The target is a bacterial YCII-related domain-containing protein.

Target sequence: MYILLLTYTAPLEAVDAELEAHKVWVGEHFATGAFVLAGRRVPRSGGFILATGLAREALDRIIAADPFVTAGVAVYDVYEVAPTKAADALKGLLPAD

Starting binder sequence: SIAEALKEKFGADIRGLPEVAKKNYSTFQFNADESQGIDPEEVLAFLVKEVKKEIGSDKEAKAELEELAPNLYRFTIEVDGKKYYFALRILLN

The predicted pose of the binder on its target:
Amino acid sequence: MYILLLTYTAPLEAVDAELEAHKVWVGEHFATGAFVLAGRRVPRSGGFILATGLAREALDRIIAADPFVTAGVAVYDVYEVAPTKAADALKGLLPAD
Amino acid sequence: SIAEALKEKFGADIRGLPEVAKKNYSTFQFNADESQGIDPEEVLAFLVKEVKKEIGSDKEAKAELEELAPNLYRFTIEVDGKKYYFALRILLN
């Protein structure tokens, strides 16, 4: 599992110009199950995504296709994590056995 | 070009595409190694000069440097109504 932190590197006006395409990209990876949670950082400075069920190389290709990345308005930091506890609603994110 | 100047000065990996003809802004993302002794204020001054060369203007620049996170810097430069956004990540060894 990976924690993706997104940091905007351009003013919000430039970020907002790419926002609809970014939302489409996010929706595509939710549809496959690669993304399982996403949100905006507070205050508005970027976002986060929880990604699962893929290798780092596959994740890197997905990140490189983010419209925010291709437009050069944001950057990602990626942290590999191994979940050990989850609330009942989120138990499906735990590794099998 | 700005991308060539960054490569010559920093040996940098350059990401992002200039869209000057299509939009009123351009973006650049580049990395530098910590061992190069990078001073972000010197980078800002260098980028202002390169932007003026690129657009062929001697008009006064509006320029801003911001540290967005540890080792991540944003440079905002506007000359003659054209906006440039640069992001520098300093890679730790």

All structures and binding outcomes here were computed, and none was measured.

The first candidate made the edit R89Y in the starting minibinder, which served as the reference, and predicted binding was much weaker. Arg89, on the binder's fourth strand, had formed a salt bridge with target Asp77. With tyrosine there, no reliable pose emerged, suggesting that the charge pair helped to anchor the complex.

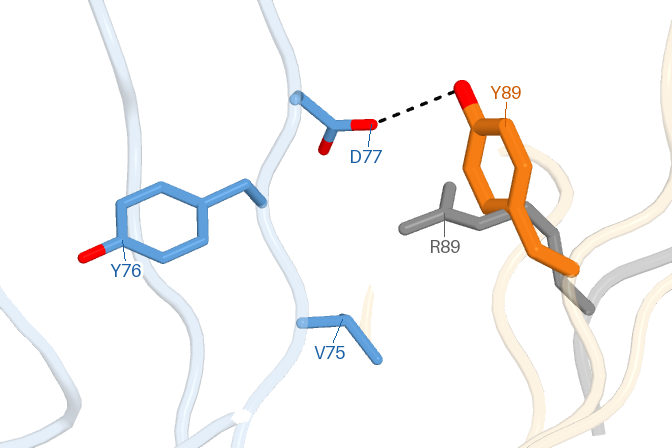
R89Y is shown near target Val75, Tyr76 and Asp77, with the old side chain gray, the new one orange and the target's residues blue. Here and below, any dashes link polar atoms that lie close in one sampled model; the text follows the consensus of the predictions, so the two can differ.

Y25Q/R89K was predicted to be damaging. Binder Tyr25, in a loop, had rested against target Ala14. Glutamine removed its ring, while lysine kept the charge at binder position 89 but shortened its reach. The pose became uncertain, and either edit could have been responsible.

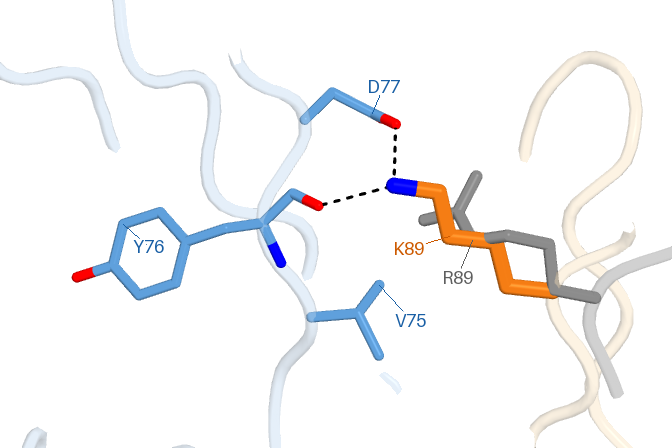
R89K is shown with target Val75, Tyr76 and Asp77.

A69K brought a predicted gain and became the reference. Ala69, on the binder's second strand, had made no lasting contact, whereas lysine reached target Asp77 and formed a salt bridge. That acidic side chain apparently had room for another positive partner.

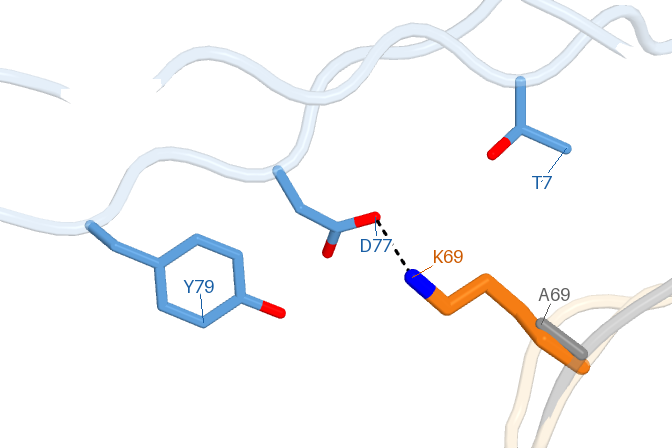
A69K is shown with target Thr7, Asp77 and Tyr79.

With P40I/K69A, predicted binding was weaker. Position 40, in the binder's second helix, stayed clear of the target as either residue. Restoring binder Ala69 removed the new salt bridge to target Asp77, the likelier cause of the loss.

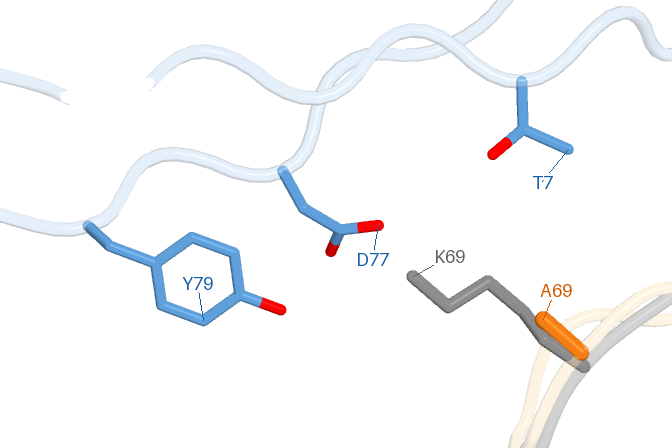
K69A is shown with target Thr7, Asp77 and Tyr79.

K22Q/K69M gave a predicted loss. Binder loop position 22 had no regular contact before or after. Binder Met69 gave up the bridge to target Asp77 and lay against target Leu5 and Thr7 instead. Nonpolar packing seemed a poor exchange for the charge pair, although the second edit clouded the comparison.

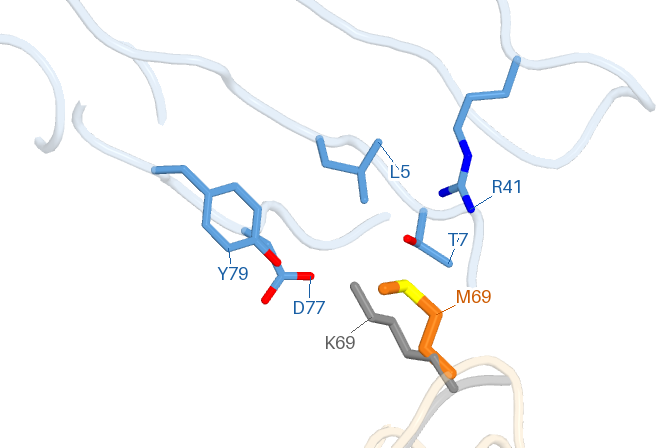
K69M is shown with target Leu5, Thr7, Arg41, Asp77 and Tyr79.

Q29F/R89Y was predicted to weaken binding. Gln29, on the binder's first strand, had hydrogen-bonded to target Thr9 and the backbone of target Gly72 and Ala74. Phenylalanine, whose ring cannot make such bonds, leaned on target Val75. Binder Tyr89 replaced a salt bridge to target Asp77 and a hydrogen bond to the target Tyr76 backbone with packing on Val75 and Asp77 and a hydrogen bond to Asp77. Unlike with R89Y alone, a pose survived, perhaps because binder Lys69 was now present.

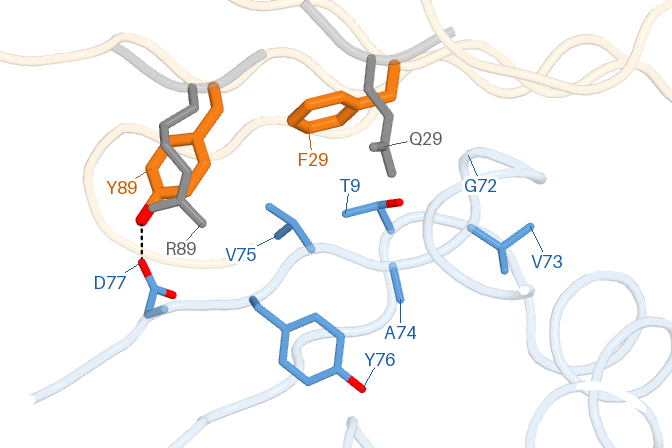
Q29F and R89Y are shown with target Thr9 and the stretch from Gly72 to Asp77.

L72A produced a large predicted loss. Leu72, on the binder's third strand, had nestled against target Thr7 and Val75, and with alanine the complex had no dependable pose. This single edit suggested that nonpolar bulk was needed to cover those strand residues.

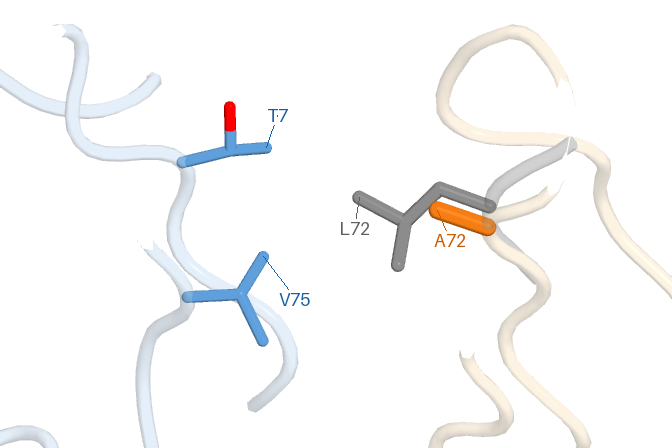
L72A is shown with target Thr7 and Val75.

For Y25F/R74Q, predicted binding was weaker. Binder Phe25 still lay on target Ala14. Gln74, on the binder's third strand, kept arginine's packing against target Thr9 and added a hydrogen bond to its backbone. The contacts did not explain the loss, which could have involved the missing hydroxyl, the missing charge or both.

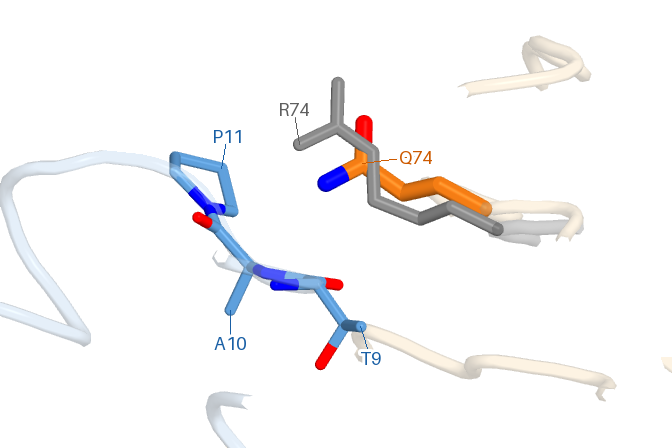
R74Q is shown with target Thr9, Ala10 and Pro11.

R15K/Q29R was predicted to be damaging. Binder loop residue Arg15 had only grazed target Val69, and lysine lost that touch. Binder Arg29 still packed against target Gly72, but traded glutamine's hydrogen bonds for packing and a backbone bond at target Val69. As with phenylalanine, disrupting glutamine's network was a plausible cause, though neither replacement was tested alone.

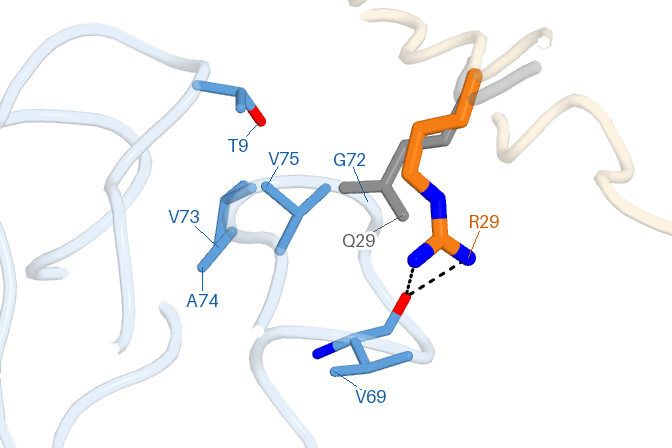
Q29R is shown with target Thr9, Val69, Gly72, Val73, Ala74 and Val75.

G16T/Y85T made predicted binding much weaker. Gly16, in a binder loop, had merely brushed target Thr70, while Tyr85, on the binder's fourth strand, had covered target Ala10 and Pro11. No trustworthy pose remained. Aromatic rings pack well against proline, so losing tyrosine probably mattered, but replacing a flexible glycine may also have strained the loop.

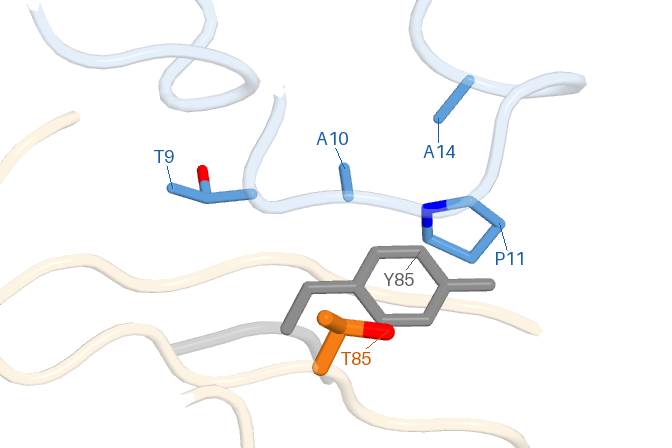
Y85T is shown with target Thr9, Ala10, Pro11 and Ala14.

E54R/T76I was predicted to be advantageous, and both edits entered the reference. Position 54, in the binder's second helix, remained off the interface. On the binder's third strand, Thr76 had lacked a steady partner, but isoleucine packed against target Pro11. Binder Tyr85 also gained contact with target Ala14, and binder Val20 with target Ala71. Fuller nonpolar coverage offered a likely explanation, although the charge reversal could have contributed.

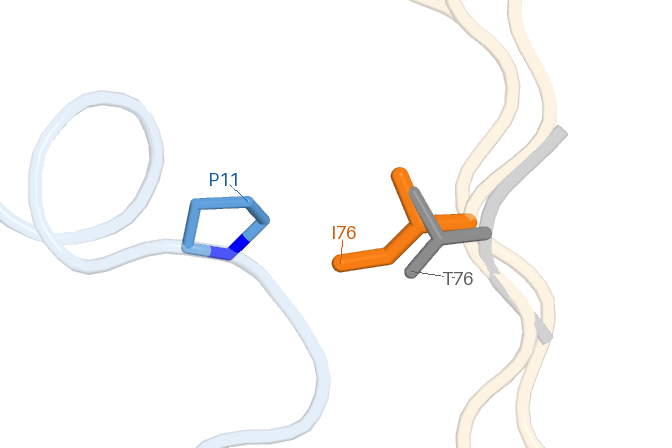
T76I is shown with target Pro11.

V20N/D39N was predicted to be tolerated, and the reference stayed as it was. Binder loop residue Val20 had packed against target Ala71, which asparagine only skimmed. Binder loop position 39 had no contact in either form. The valine contact therefore appeared to contribute little.

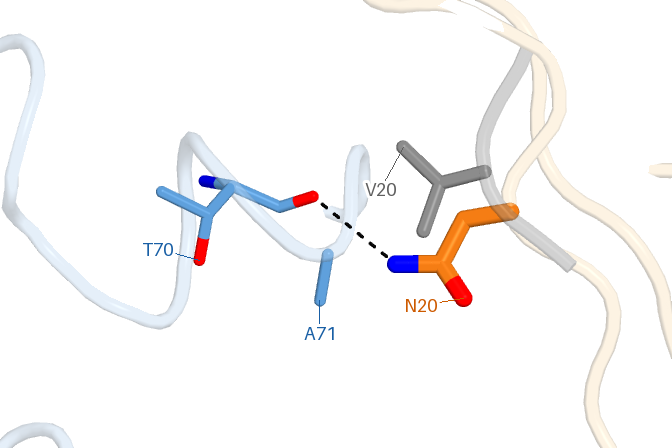
V20N is shown with target Thr70 and Ala71.

V20N/N71G left predicted binding essentially unchanged and was not kept. This time binder Asn20 made no persistent contact with target Ala71, and binder loop position 71 stayed away from the target throughout. The valine again seemed dispensable.

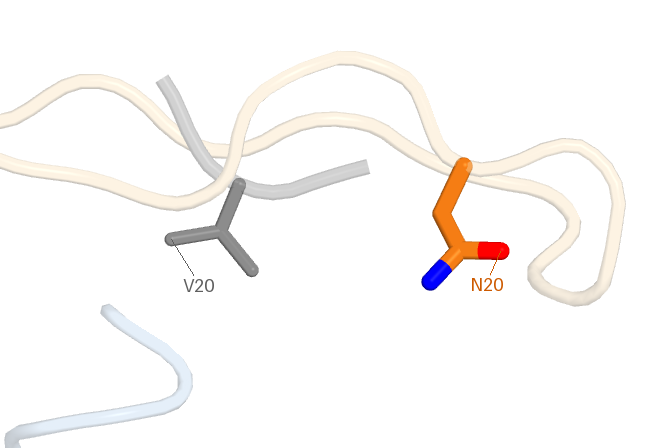
V20N is shown with the old binder laid onto the new pose and no target residue close enough to draw.

G16P/A21F led to a predicted loss. Neither binder loop position held a contact before or after, so the interface gave no explanation. Proline restricts the backbone far more than glycine and may have distorted the loop, but the bulky phenylalanine could also have been the cause.

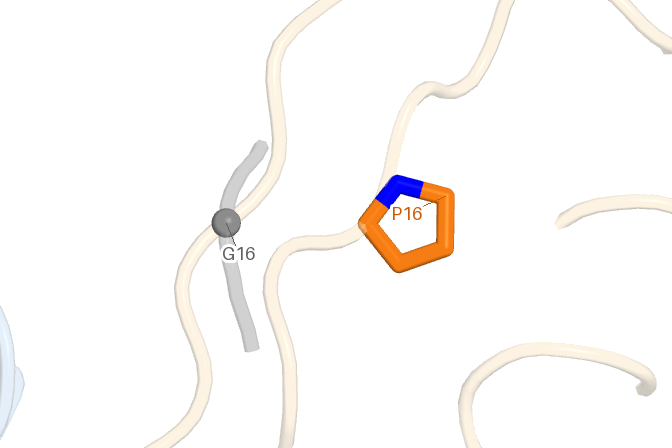
G16P is shown with the old binder laid onto the new pose and no target residue near enough to draw.

With P18G/L44K, predicted binding was stronger, and this candidate became the reference. Binder positions 18, in a loop, and 44, in the second helix, had no steady target contact in either form. The benefit was presumably indirect, perhaps from a freer loop or a more polar helix, and could not be assigned to one edit.

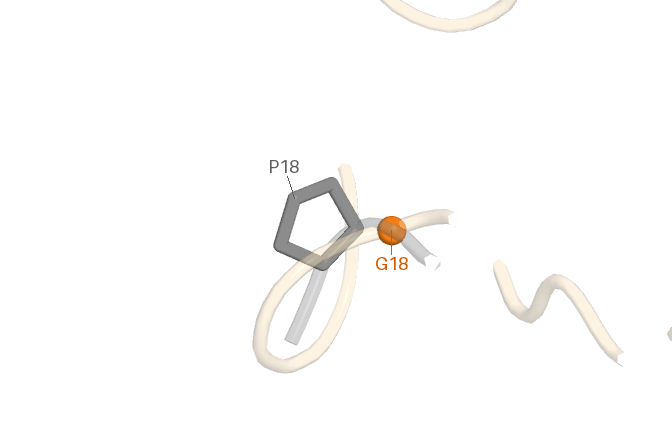
P18G is shown with no target residue in drawing range.

K69M on its own weakened predicted binding. The binder's methionine again exchanged the salt bridge with target Asp77 for packing against target Leu5 and Thr7, and binder Tyr85 lost contact with target Ala14. With no accompanying edit, this result supported the inference that charge served this position better than hydrophobic bulk.

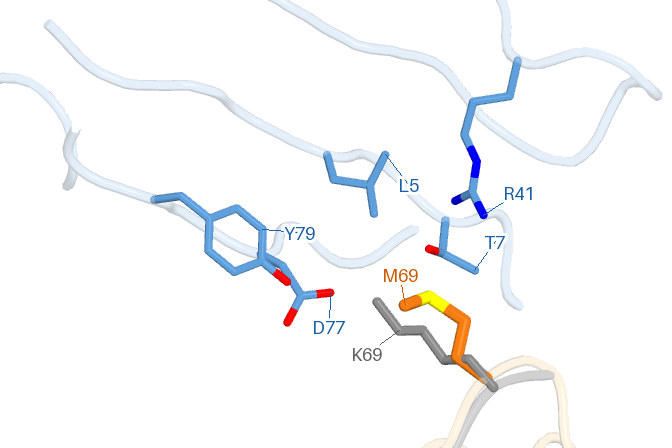
K69M is shown beside target Leu5, Thr7, Arg41, Asp77 and Tyr79.

V20N/L65V was predicted to be severely damaging. Binder Asn20 left target Ala71 and lightly touched target Glu18. Binder Lys22, which in this reference formed a salt bridge with that glutamate and packed against that alanine, lost both contacts. Position 65, on the binder's second strand, touched the target in neither form. Because V20N had been tolerated earlier, L65V was suspect, but asparagine might also have suited the loop less well once it contained Gly18.

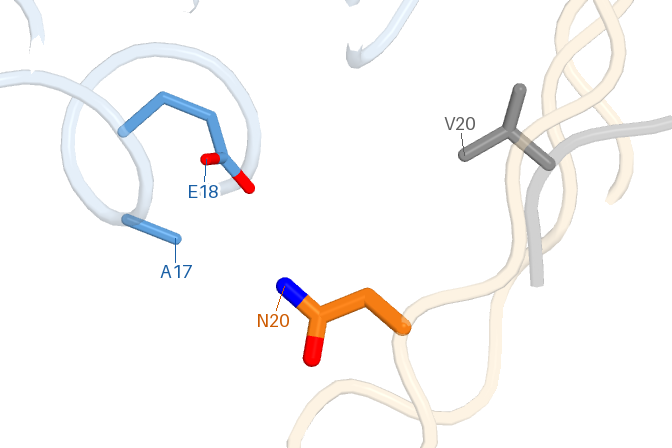
V20N is shown with target Ala17 and Glu18, with the old binder laid onto the new pose.

For I14V/N71G, predicted binding fell. Both binder loop positions lacked target contacts before and after. N71G had earlier been part of a tolerated pair, which pointed tentatively to I14V, perhaps through looser packing within the binder.

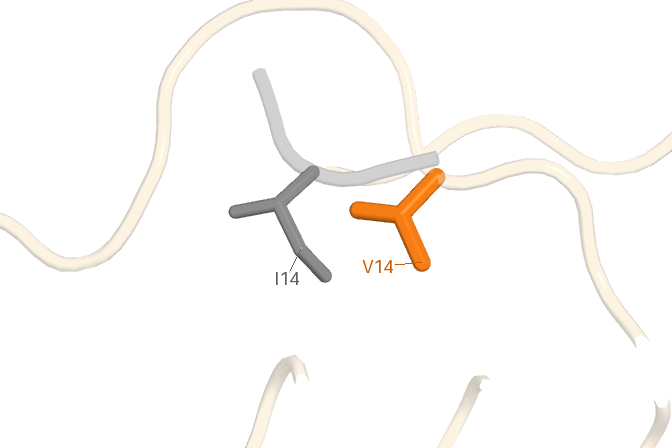
I14V is shown with no target residue close enough to draw.

I14V/L92Y also gave a predicted loss. Neither binder loop position engaged the target in either form, yet binder Ile76 lost its packing against target Pro11. A second loss with I14V hinted that the isoleucine supported the interface indirectly, although that edit was never isolated.

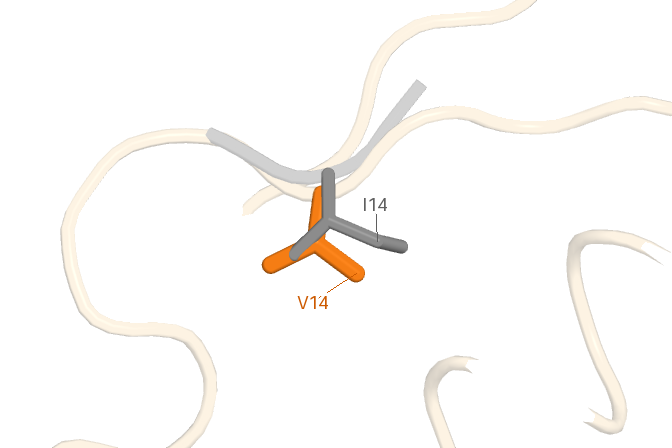
I14V is shown without any target residue, none being near enough.

The best design overall carried P18G/L44K/E54R/A69K/T76I. Its predicted binding was much stronger than that of the starting binder, and its interface was modelled with confidence.

Final binder sequence: SIAEALKEKFGADIRGLGEVAKKNYSTFQFNADESQGIDPEEVKAFLVKEVKKRIGSDKEAKAELEELKPNLYRFIIEVDGKKYYFALRILLN

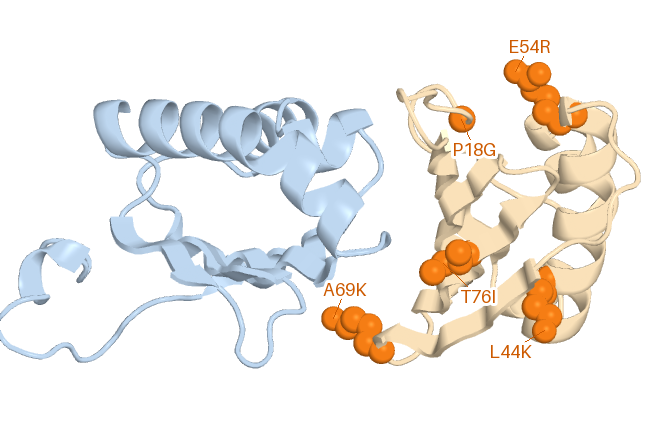
The whole final complex is shown with the target pale blue, the binder pale orange and the side chains that differ from the start as orange spheres.

The predictions favored a binder that met target Asp77 with positive side chains, Lys69 and Arg89, and covered target Thr7, Thr9 and Val75 with nonpolar bulk, notably Leu72 alongside Leu68. They also favored aromatic and branched side chains over target Ala10, Pro11 and Ala14, supplied by binder Tyr85, Ile76 and Tyr25. Binder Gln29 provided hydrogen bonds to target Thr9 and the backbone of Gly72 and Ala74. Nearby, binder Thr27 bonded to the target Ala71 backbone, binder Arg74 rested on target Thr9, and binder Lys22 paired with target Glu18.

The clearest things to avoid, by these predictions, were shrinking binder Leu72 and removing the charge at binder position 69 or 89. Paired edits also argued, less directly, against replacing the binder's Gln29, Tyr85, Tyr25, Gly16, Ile14 or Leu65, a reminder that even residues away from the target could affect predicted binding.